Antibody Fv variants against quinol monooxygenase YgiN

The target was quinol monooxygenase YgiN from the Terrabacteria group: MLIIAGSLRVAPEDRDGYVASLDNLIRTTRAKPGCLDFVIAADPVDPGRVNLLERWESEELLAAHQATADVPEPVTEILTDTVRKYSIASVGPVF

The starting Fv, numbered sequentially along each chain, was: VH: QVQLVQSGAEVKKPGSSVKVSCKASGYTSDKYIISWVRQAPGQGLEYLGYINIEDGKTNYNDKFKGRVTITADKSTSTAYMELSSLRSEDTAVYYCARAVYFLGAYFVDVWGQGTMVTVSS VL: DVVMTQSPLSLPVTLGQPASISCRSSQSIKNGGRGNQLYWFQQRPGQSPRRLIYKISKRSSGVPDRFSGSGSGTDFTLKISRVEAEDVGVYYCMQDYNLIWTFGQGTKLEIK

Predicted starting complex, target first:
């Protein structure tokens, strides 16, 4: 199991248009084999920030998605990108 | 705004080496590659190779394997292309170009201004 | 090895008339996510190349709508609906396959 997580930064005036441009990518990716979660969302307090979270069952299923994804080029400049891939050692209760 | 700024023109003798730099500015992520392409006078574009800035991995066009070396310094956001054993047919404008990674895809988006390398006796 | 073949190599055009440039790949190009894309670049005299079209048919920001790309499989076309003086230059198709770039020979567009 893998998590891909972090944030992007764009100019505040472009953020909502950018998130809207990813609508189709989000819908199609959530339907793919091995996609457990796929979120790209505007941050509620920082107007230039976009939050990203993906959960995938395996490296193989993630790679299959990446080979076929119709990723749009960003409609605005991405100023920073902190997104990383994390391999999950264990899953358990919060407490 | 992203810019790629290359080092200045060079005049070299046959048998020597040249090292061209390409400094990236206006983007703070390491999620991109720098490709190198050359254009001999009056000729088309020819791919040399790339370096992935995120992990340092390289790929070289087989035509130039053994003579081309591509490196990067992340601390200065600068990529380098070194071509050894220069011949007169290596006279060309050398370009760097960037492809930025986003959500599983790379997008070629910006080119450097080019560096003229002249190989003559 | 992929080979990209452009036609014509020289294209004289009257101002205001349409222009069409063909690009043929030796291997099928699919419009996909990672690293299998078809680009068109413009190189004006004395300048670096600039991206016109990516993913076969998508215009870059700031590129006039008189430029359009089309095609599938092995055959691709760049069209200019009405050539303007600023369109003079050399046009290249390129395949990007897993970050390995293969260029066509270029098509020199001139105003006659």
């Amino acid at each position: 199991m893998l998590i891909i997580a972090g944030s992007l930064r764009v100019a505040p005036e472009d953020r909502d248009g950018y998130v809207a441009s990813l609508d189709n990518l989000i819908r199609t990716t959530r339907a793919k084999p091995g996609c457990l979660d796929f979120v790209i969302a505007a941050d509620p307090v920082d107007p230039g920030r976009v939050n990203l979270l993906e959960r995938w069952e395996s490296e193989e299923l993630l790679a299959a998605h990446q080979a076929t994804a119709d990723v749009p080029e960003p409609v605005t400049e991405i100023l920073t990108d902190t997104v990383r891939k994390y391999s999950i050692a264990s899953v358990g209760p919060v407490f | 705004q992203v810019q790629l700024v290359q080092s200045g023109a060079e005049v070299k003798k046959p048998g020597s080496s040249v090292k061209v730099s390409c400094k990236a500015s206006g983007y703070t992520s390491d999620k991109y590659i720098i490709s190198w392409v050359r254009q001999a006078p009056g000729q088309g574009l020819e791919y040399l190779g790339y370096i992935n800035i995120e992990d340092g991995k390289t790929n070289y066009n087989d035509k130039f394997k053994g003579r081309v070396t591509i490196t990067a310094d992340k601390s200065t956001s600068t990529a380098y292309m070194e071509l050894s054993s220069l011949r007169s047919e290596d006279t060309a404008v050398y370009y760097c170009a960037r492809a930025v990674y986003f959500l599983g895809a790379y997008f070629v988006d910006v080119w450097g201004q080019g560096t003229m390398v002249t190989v003559s006796s | 090895d992929v080979v990209m073949t452009q036609s014509p190599l020289s294209l004289p055009v009257t101002l205001g008339q349409p222009a069409s440039i063909s690009c043929r790949s030796s291997q099928s190009i699919k419009n996909g996510g990672r690293g299998n894309q078809l680009y068109w670049f413009q190189q004006r005299p004395g300048q670096s190349p600039r991206r016109l079209i990516y993913k076969i048919s998508k215009r870059s920001s700031g590129v006039p709508d008189r430029f359009s790309g089309s095609g599938s499989g092995t055959d691709f076309t760049l069209k200019i609906s009405r050539v303007e003086a600023e369109d003079v230059g050399v046009y290249y198709c390129m395949q990007d396959y897993n970050l390995i770039w293969t260029f066509g020979q270029g098509t020199k567009l001139e105003i006659k």

All structures and effects on binding described here were computed, and none was measured experimentally.

The first trial combined VH Ser29→Asn with VL Tyr54→Gly and was predicted to improve binding. In CDR-H1, Ser29 had only grazed target Asp81, whereas the longer asparagine hydrogen-bonded to the backbone of target Ile78. The VL framework glycine gave up the tyrosine's packing against target Glu73, while VH Phe102 and Phe107 gained contact with target Leu22 and Pro74, respectively. Neither mutation could be credited alone. This variant became the template, the best design so far and the basis for further mutations.

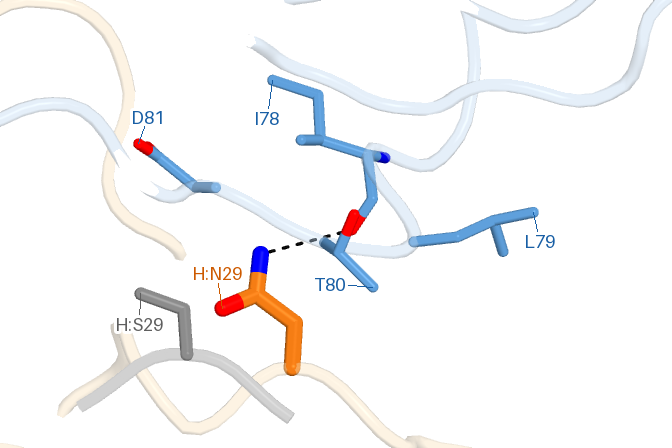
VH Ser29→Asn beside target Ile78 to Asp81, with the old side chain in gray, the new one in orange and target residues in blue. Each close-up shows one of several predicted models, with close polar atoms joined by dashes; the text counts only contacts that most of the models share.

VH Phe107→Pro, in CDR-H3, was expected to reduce affinity sharply. The phenyl ring had lain against the target loop from Val71 to Pro74. Proline made no lasting contact there, and the hydrogen bond from VH Asn29 also disappeared. Its small ring probably could not cover the same surface. The template was kept.

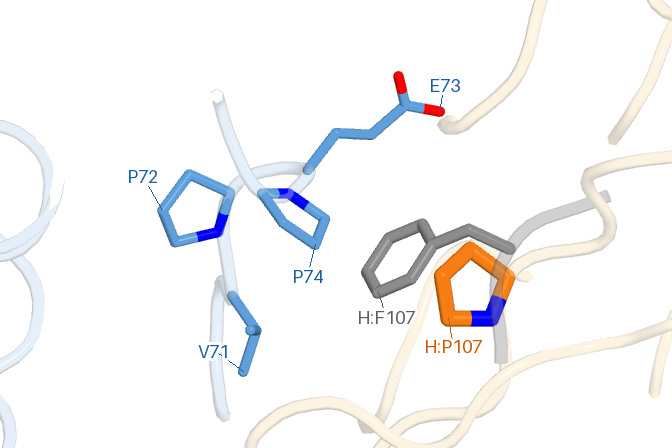
VH Phe107→Pro with target Val71, Pro72, Glu73 and Pro74.

Pairing VH Gly26→Asp with VH Tyr27→Asn left predicted binding about the same, and neither was retained. Position 26 made no stable contact in either form, and position 27 lost only a glancing touch on target Glu77. This part of CDR-H1 appeared peripheral.

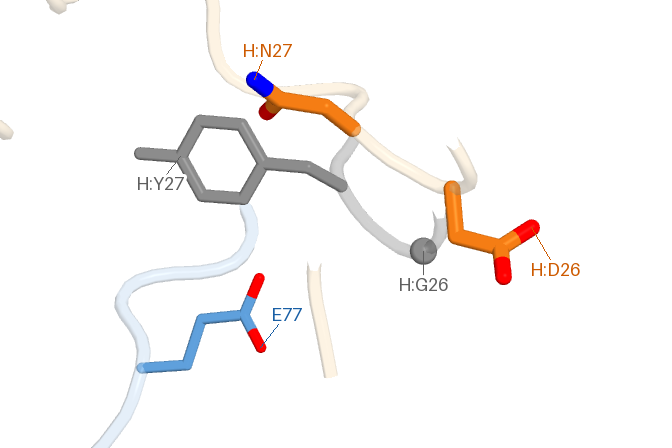
VH Gly26→Asp and Tyr27→Asn with target Glu77.

VH Tyr27→His together with VH Ala105→Lys was expected to enhance affinity. Histidine brushed target Glu77 as tyrosine had, and the CDR-H3 lysine rested against target Val71 as alanine had. The new interaction was a main-chain hydrogen bond between VH Asn29 and target Leu79. Added positive charge may have suited this acidic stretch of the target, but the mutated residues' contacts did not explain the gain. Both mutations entered the template.

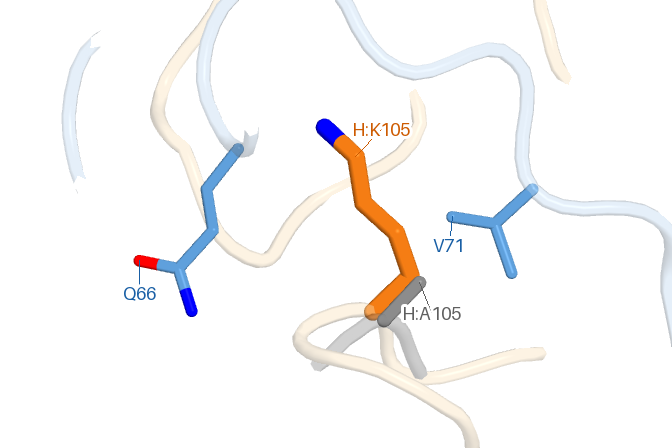
VH Ala105→Lys with target Gln66 and Val71.

In CDR-H3, VH Phe102→Tyr was predicted to impair binding and was dropped. Phenylalanine had nestled among target Tyr18, Leu22, Val71, Pro74 and Ile78. Tyrosine added a hydrogen bond to Tyr18 but lost Leu22. Although VH Leu103 picked up target Ile40, VH Asn29 lost its contacts with target Leu79 and Thr80, and VH Arg98 lost its salt bridge to target Glu77. Accommodating the extra hydroxyl may have shifted the neighbouring loops.

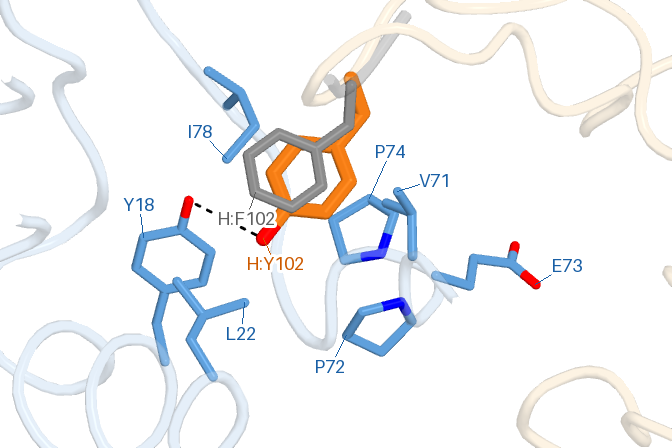
VH Phe102→Tyr among target Tyr18, Leu22, Val71, Pro74 and Ile78.

The next trial, VH Arg98→His with VL Lys55→His, was predicted to impair binding severely, so the template stood. The CDR-H3 arginine's salt bridge to target Glu77 vanished. In CDR-L2, Lys55 had formed a salt bridge with target Asp70 and a hydrogen bond to the backbone of target Ala69, whereas histidine offered only a hydrogen bond to Asp70. VH Asn29 again lost target Leu79 and Thr80. Shorter and mostly uncharged, histidine was probably a poorer partner for these carboxylates, though the trial did not separate the two mutations.

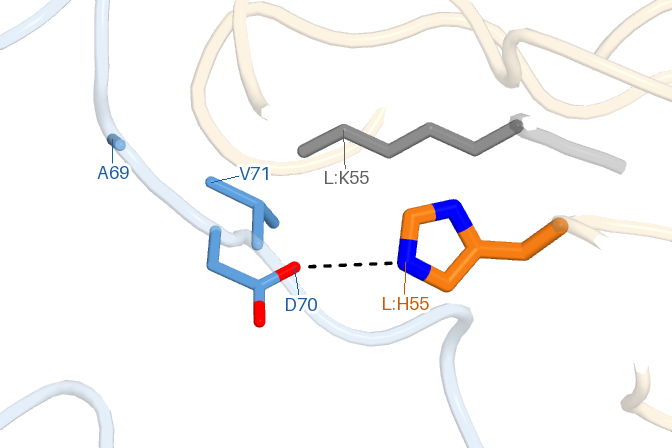
VL Lys55→His with target Ala69, Asp70 and Val71.

VL Ser60→Thr had no appreciable effect on expected affinity and was not adopted. Neither side chain at this CDR-L2 position held a contact with the target, so the added methyl group presumably had nothing to engage.

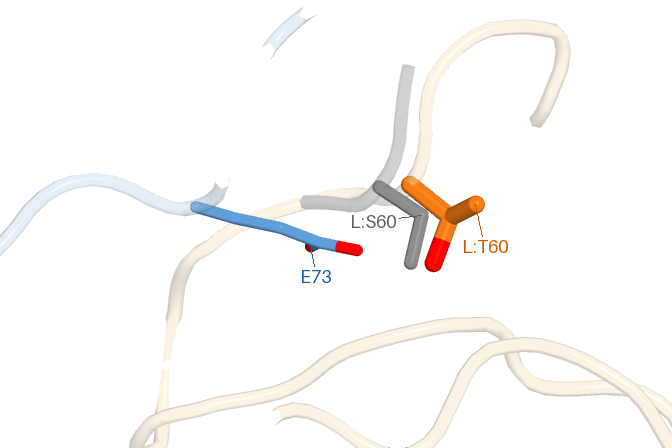
VL Ser60→Thr with target Glu73.

VH Thr28→Ser plus VL Lys55→Tyr was expected to reduce affinity, and the pair was discarded. The CDR-H1 threonine had skimmed target Ile78 and Leu79, while serine hydrogen-bonded to target Glu77. Tyrosine preserved the bond to the backbone of target Ala69 but could not form the salt bridge with Asp70. The lost charge pair or the ring's bulk may have outweighed the new bond, although a cost from the serine could not be excluded.

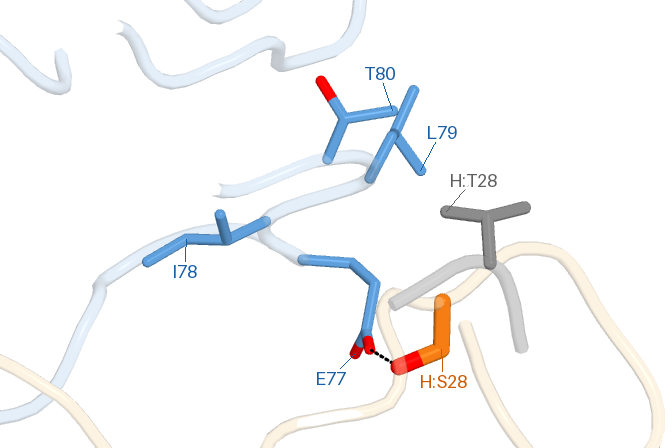
VH Thr28→Ser alongside target Glu77 to Thr80.

VH Phe102→His was predicted to improve binding and joined the template. Histidine kept the packing against target Tyr18, Pro74 and Ile78, gave up Leu22 and Val71, and hydrogen-bonded to both Tyr18 and the backbone of Pro72. VH Leu103 took over the contact with target Leu22, and VH Glu54 formed a salt bridge with target Arg84. VH Asp109 no longer sat near the like-charged target Glu77, while VH Asn29 lost target Leu79 and Thr80. Because tyrosine had also bonded to target Tyr18, that bond alone was an unlikely explanation. A compact ring able to reach both polar partners probably fitted better.

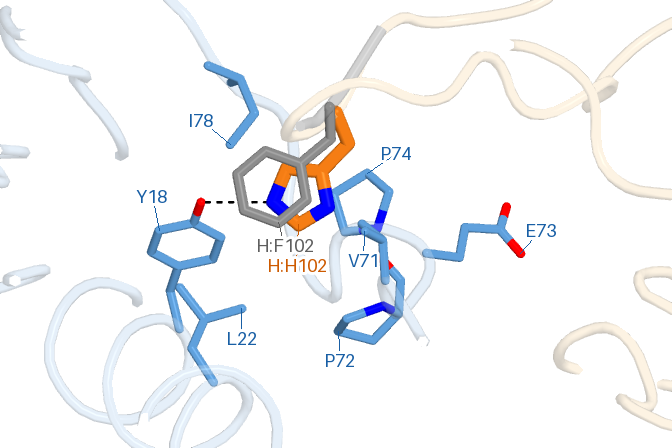
VH Phe102→His among target Tyr18, Leu22, Pro72, Pro74 and Ile78.

With VL Asn31→Asp, in CDR-L1, predicted binding was essentially unchanged. Asparagine had leaned on Ala67 in a target helix, and the similarly sized aspartate only just reached it. The looser contact and added charge seemed to matter little, and asparagine stayed.

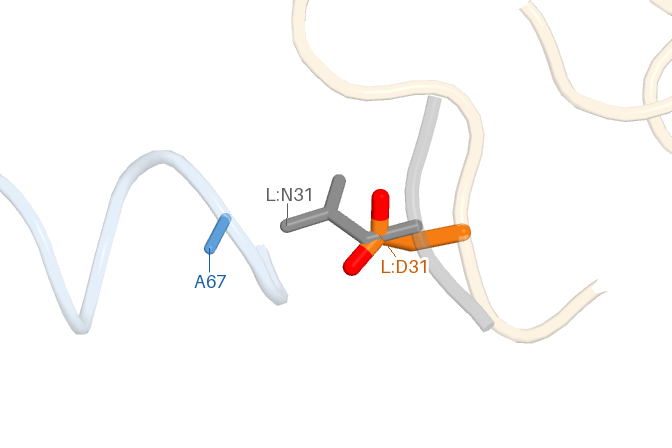
VL Asn31→Asp with target Ala67.

VL Asn31→Tyr made no real difference to expected affinity either and was set aside. The larger ring merely grazed target Ala67 and Thr68, apparently finding no pocket to fill.

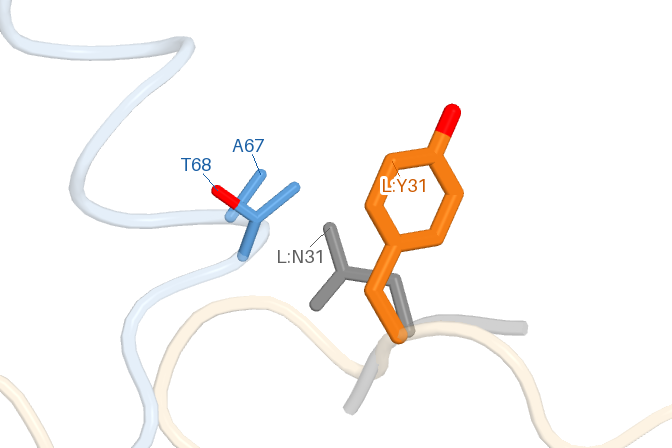
VL Asn31→Tyr with target Ala67 and Thr68.

Combining VH Asn29→Val with VL Lys55→His was predicted to leave binding much as it was, and the template remained. Valine traded the hydrogen bond to target Ile78 for packing against Thr80 and Asp81. Histidine lost the lysine's bonds, keeping only marginal contact with target Asp70. Either valine compensated or the lysine was dispensable here. The latter would point to VH Arg98 as the larger loss in the earlier double-histidine trial, though the template had since changed.

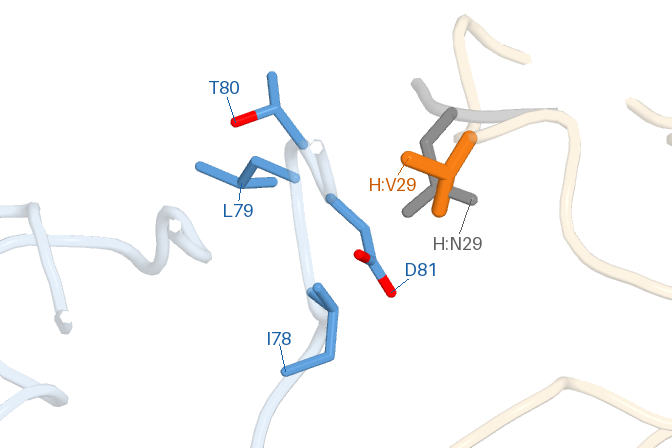
VH Asn29→Val alongside target Ile78 to Asp81.

VL Asn31→Ser was neutral for predicted binding and was not kept. The shorter side chain reduced the packing against target Ala67 to a light touch. With acidic, aromatic and small polar replacements all tolerated, that contact appeared to contribute little.

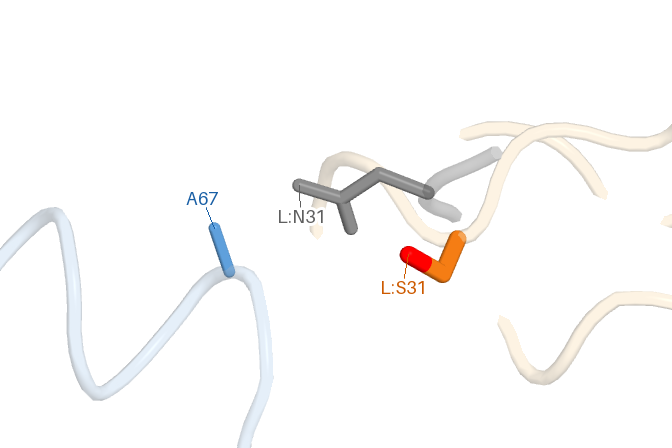
VL Asn31→Ser with target Ala67.

VH Asn29→Asp with VH Leu103→Lys was expected to reduce affinity and was rejected. Aspartate, lacking the amide's hydrogen-bond donor, lost the bond to target Ile78 and only brushed Leu79 to Asp81. In CDR-H3, leucine had packed against target Leu22 and Ile40. Lysine instead lay against target Leu52 and Val71 and formed a salt bridge with the target's own Glu54. Separately, VH Glu54 lost its pairing with target Arg84. Placing a charge among hydrophobic residues may have cost more than the new salt bridge returned, but either mutation could have been responsible.

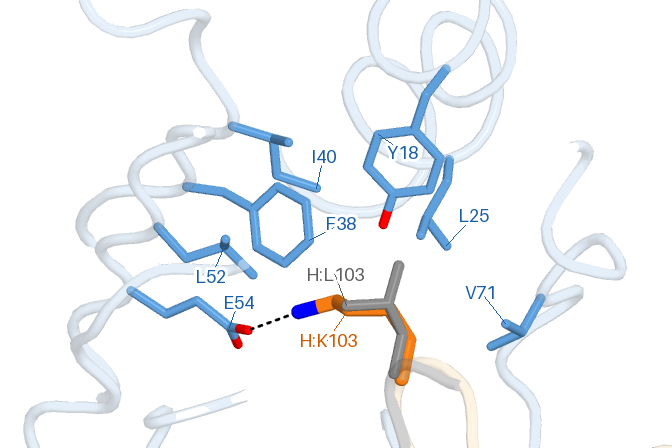
VH Leu103→Lys among target Ile40, Leu52, Glu54 and Val71.

VH Glu54→Ala, in CDR-H2, left expected affinity about level, and glutamate was retained. Alanine removed the salt bridge to target Arg84 and made no contact in its place. The bridge therefore seemed to add little, as is common for charge pairs exposed to water.

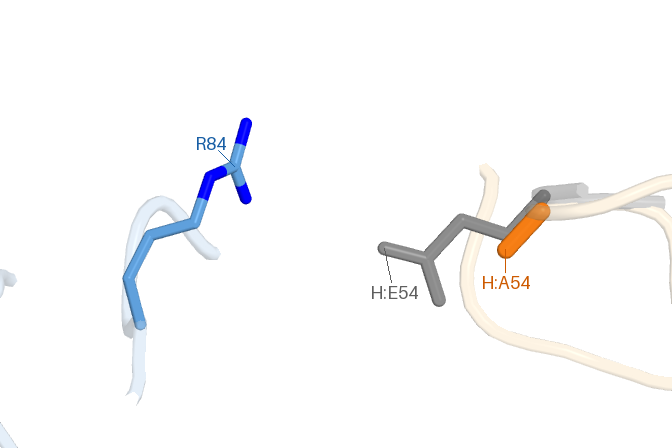
VH Glu54→Ala with target Arg84.

VH Lys31→Asn with VH Phe107→Val was predicted to impair binding greatly and was not carried forward. The CDR-H1 lysine had packed against target Asp81, formed a salt bridge with it and hydrogen-bonded to the backbone of target Val83, despite the nearby positive charge of Arg84. Asparagine scarcely reached Asp81. Valine reduced the ring's packing along target Val71 to Glu73 to a faint contact with Glu73. The result echoed the proline trial at VH position 107, although the lysine's share of the loss was unresolved.

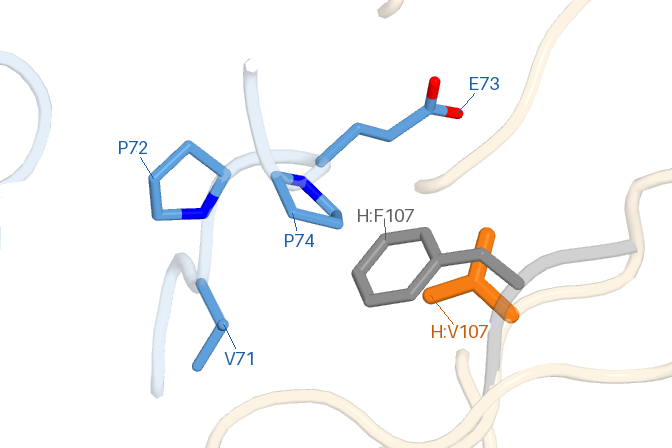
VH Phe107→Val with target Val71, Pro72, Glu73 and Pro74.

The best design overall carried VH Tyr27→His, Ser29→Asn, Phe102→His and Ala105→Lys, together with VL Tyr54→Gly. It was predicted to bind far better than the starting Fv, and its interface was modelled with confidence.

Its sequence was: VH: QVQLVQSGAEVKKPGSSVKVSCKASGHTNDKYIISWVRQAPGQGLEYLGYINIEDGKTNYNDKFKGRVTITADKSTSTAYMELSSLRSEDTAVYYCARAVYHLGKYFVDVWGQGTMVTVSS VL: DVVMTQSPLSLPVTLGQPASISCRSSQSIKNGGRGNQLYWFQQRPGQSPRRLIGKISKRSSGVPDRFSGSGSGTDFTLKISRVEAEDVGVYYCMQDYNLIWTFGQGTKLEIK

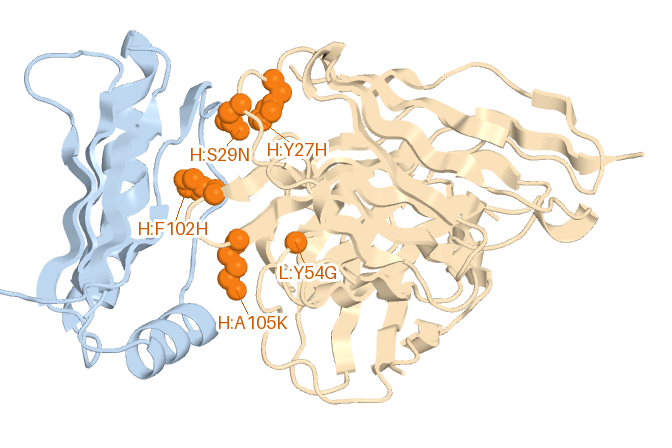
The whole final complex, with the target in pale blue, the binder in pale orange and side chains that differ from the start as orange spheres.

Taken together, the predictions favored a CDR-H3 that covered the target's hydrophobic surface. That meant a compact, hydrogen-bonding histidine at VH 102 near target Tyr18 and Pro72, a phenyl ring at VH 107 along target Val71 to Glu73, and probably a nonpolar leucine at VH 103. Around this core they favored positive side chains facing target carboxylates, notably VH Lys31 at Asp81, VH Arg98 near Glu77 and, less clearly, VL Lys55 at Asp70, though all three were tested only in paired mutations. The same caveat applied to VH His27, Asn29 and Lys105 and to VL Gly54, while the salt bridge from VL Arg51 to target Glu73 went untested. VH 26 and 54 and VL 31 and 60 tolerated the changes tried. The predictions argued against tyrosine at VH 102, small nonaromatic residues at VH 107 and, more tentatively, a charge at VH 103 or the loss of the basic side chains at VH 31 and 98.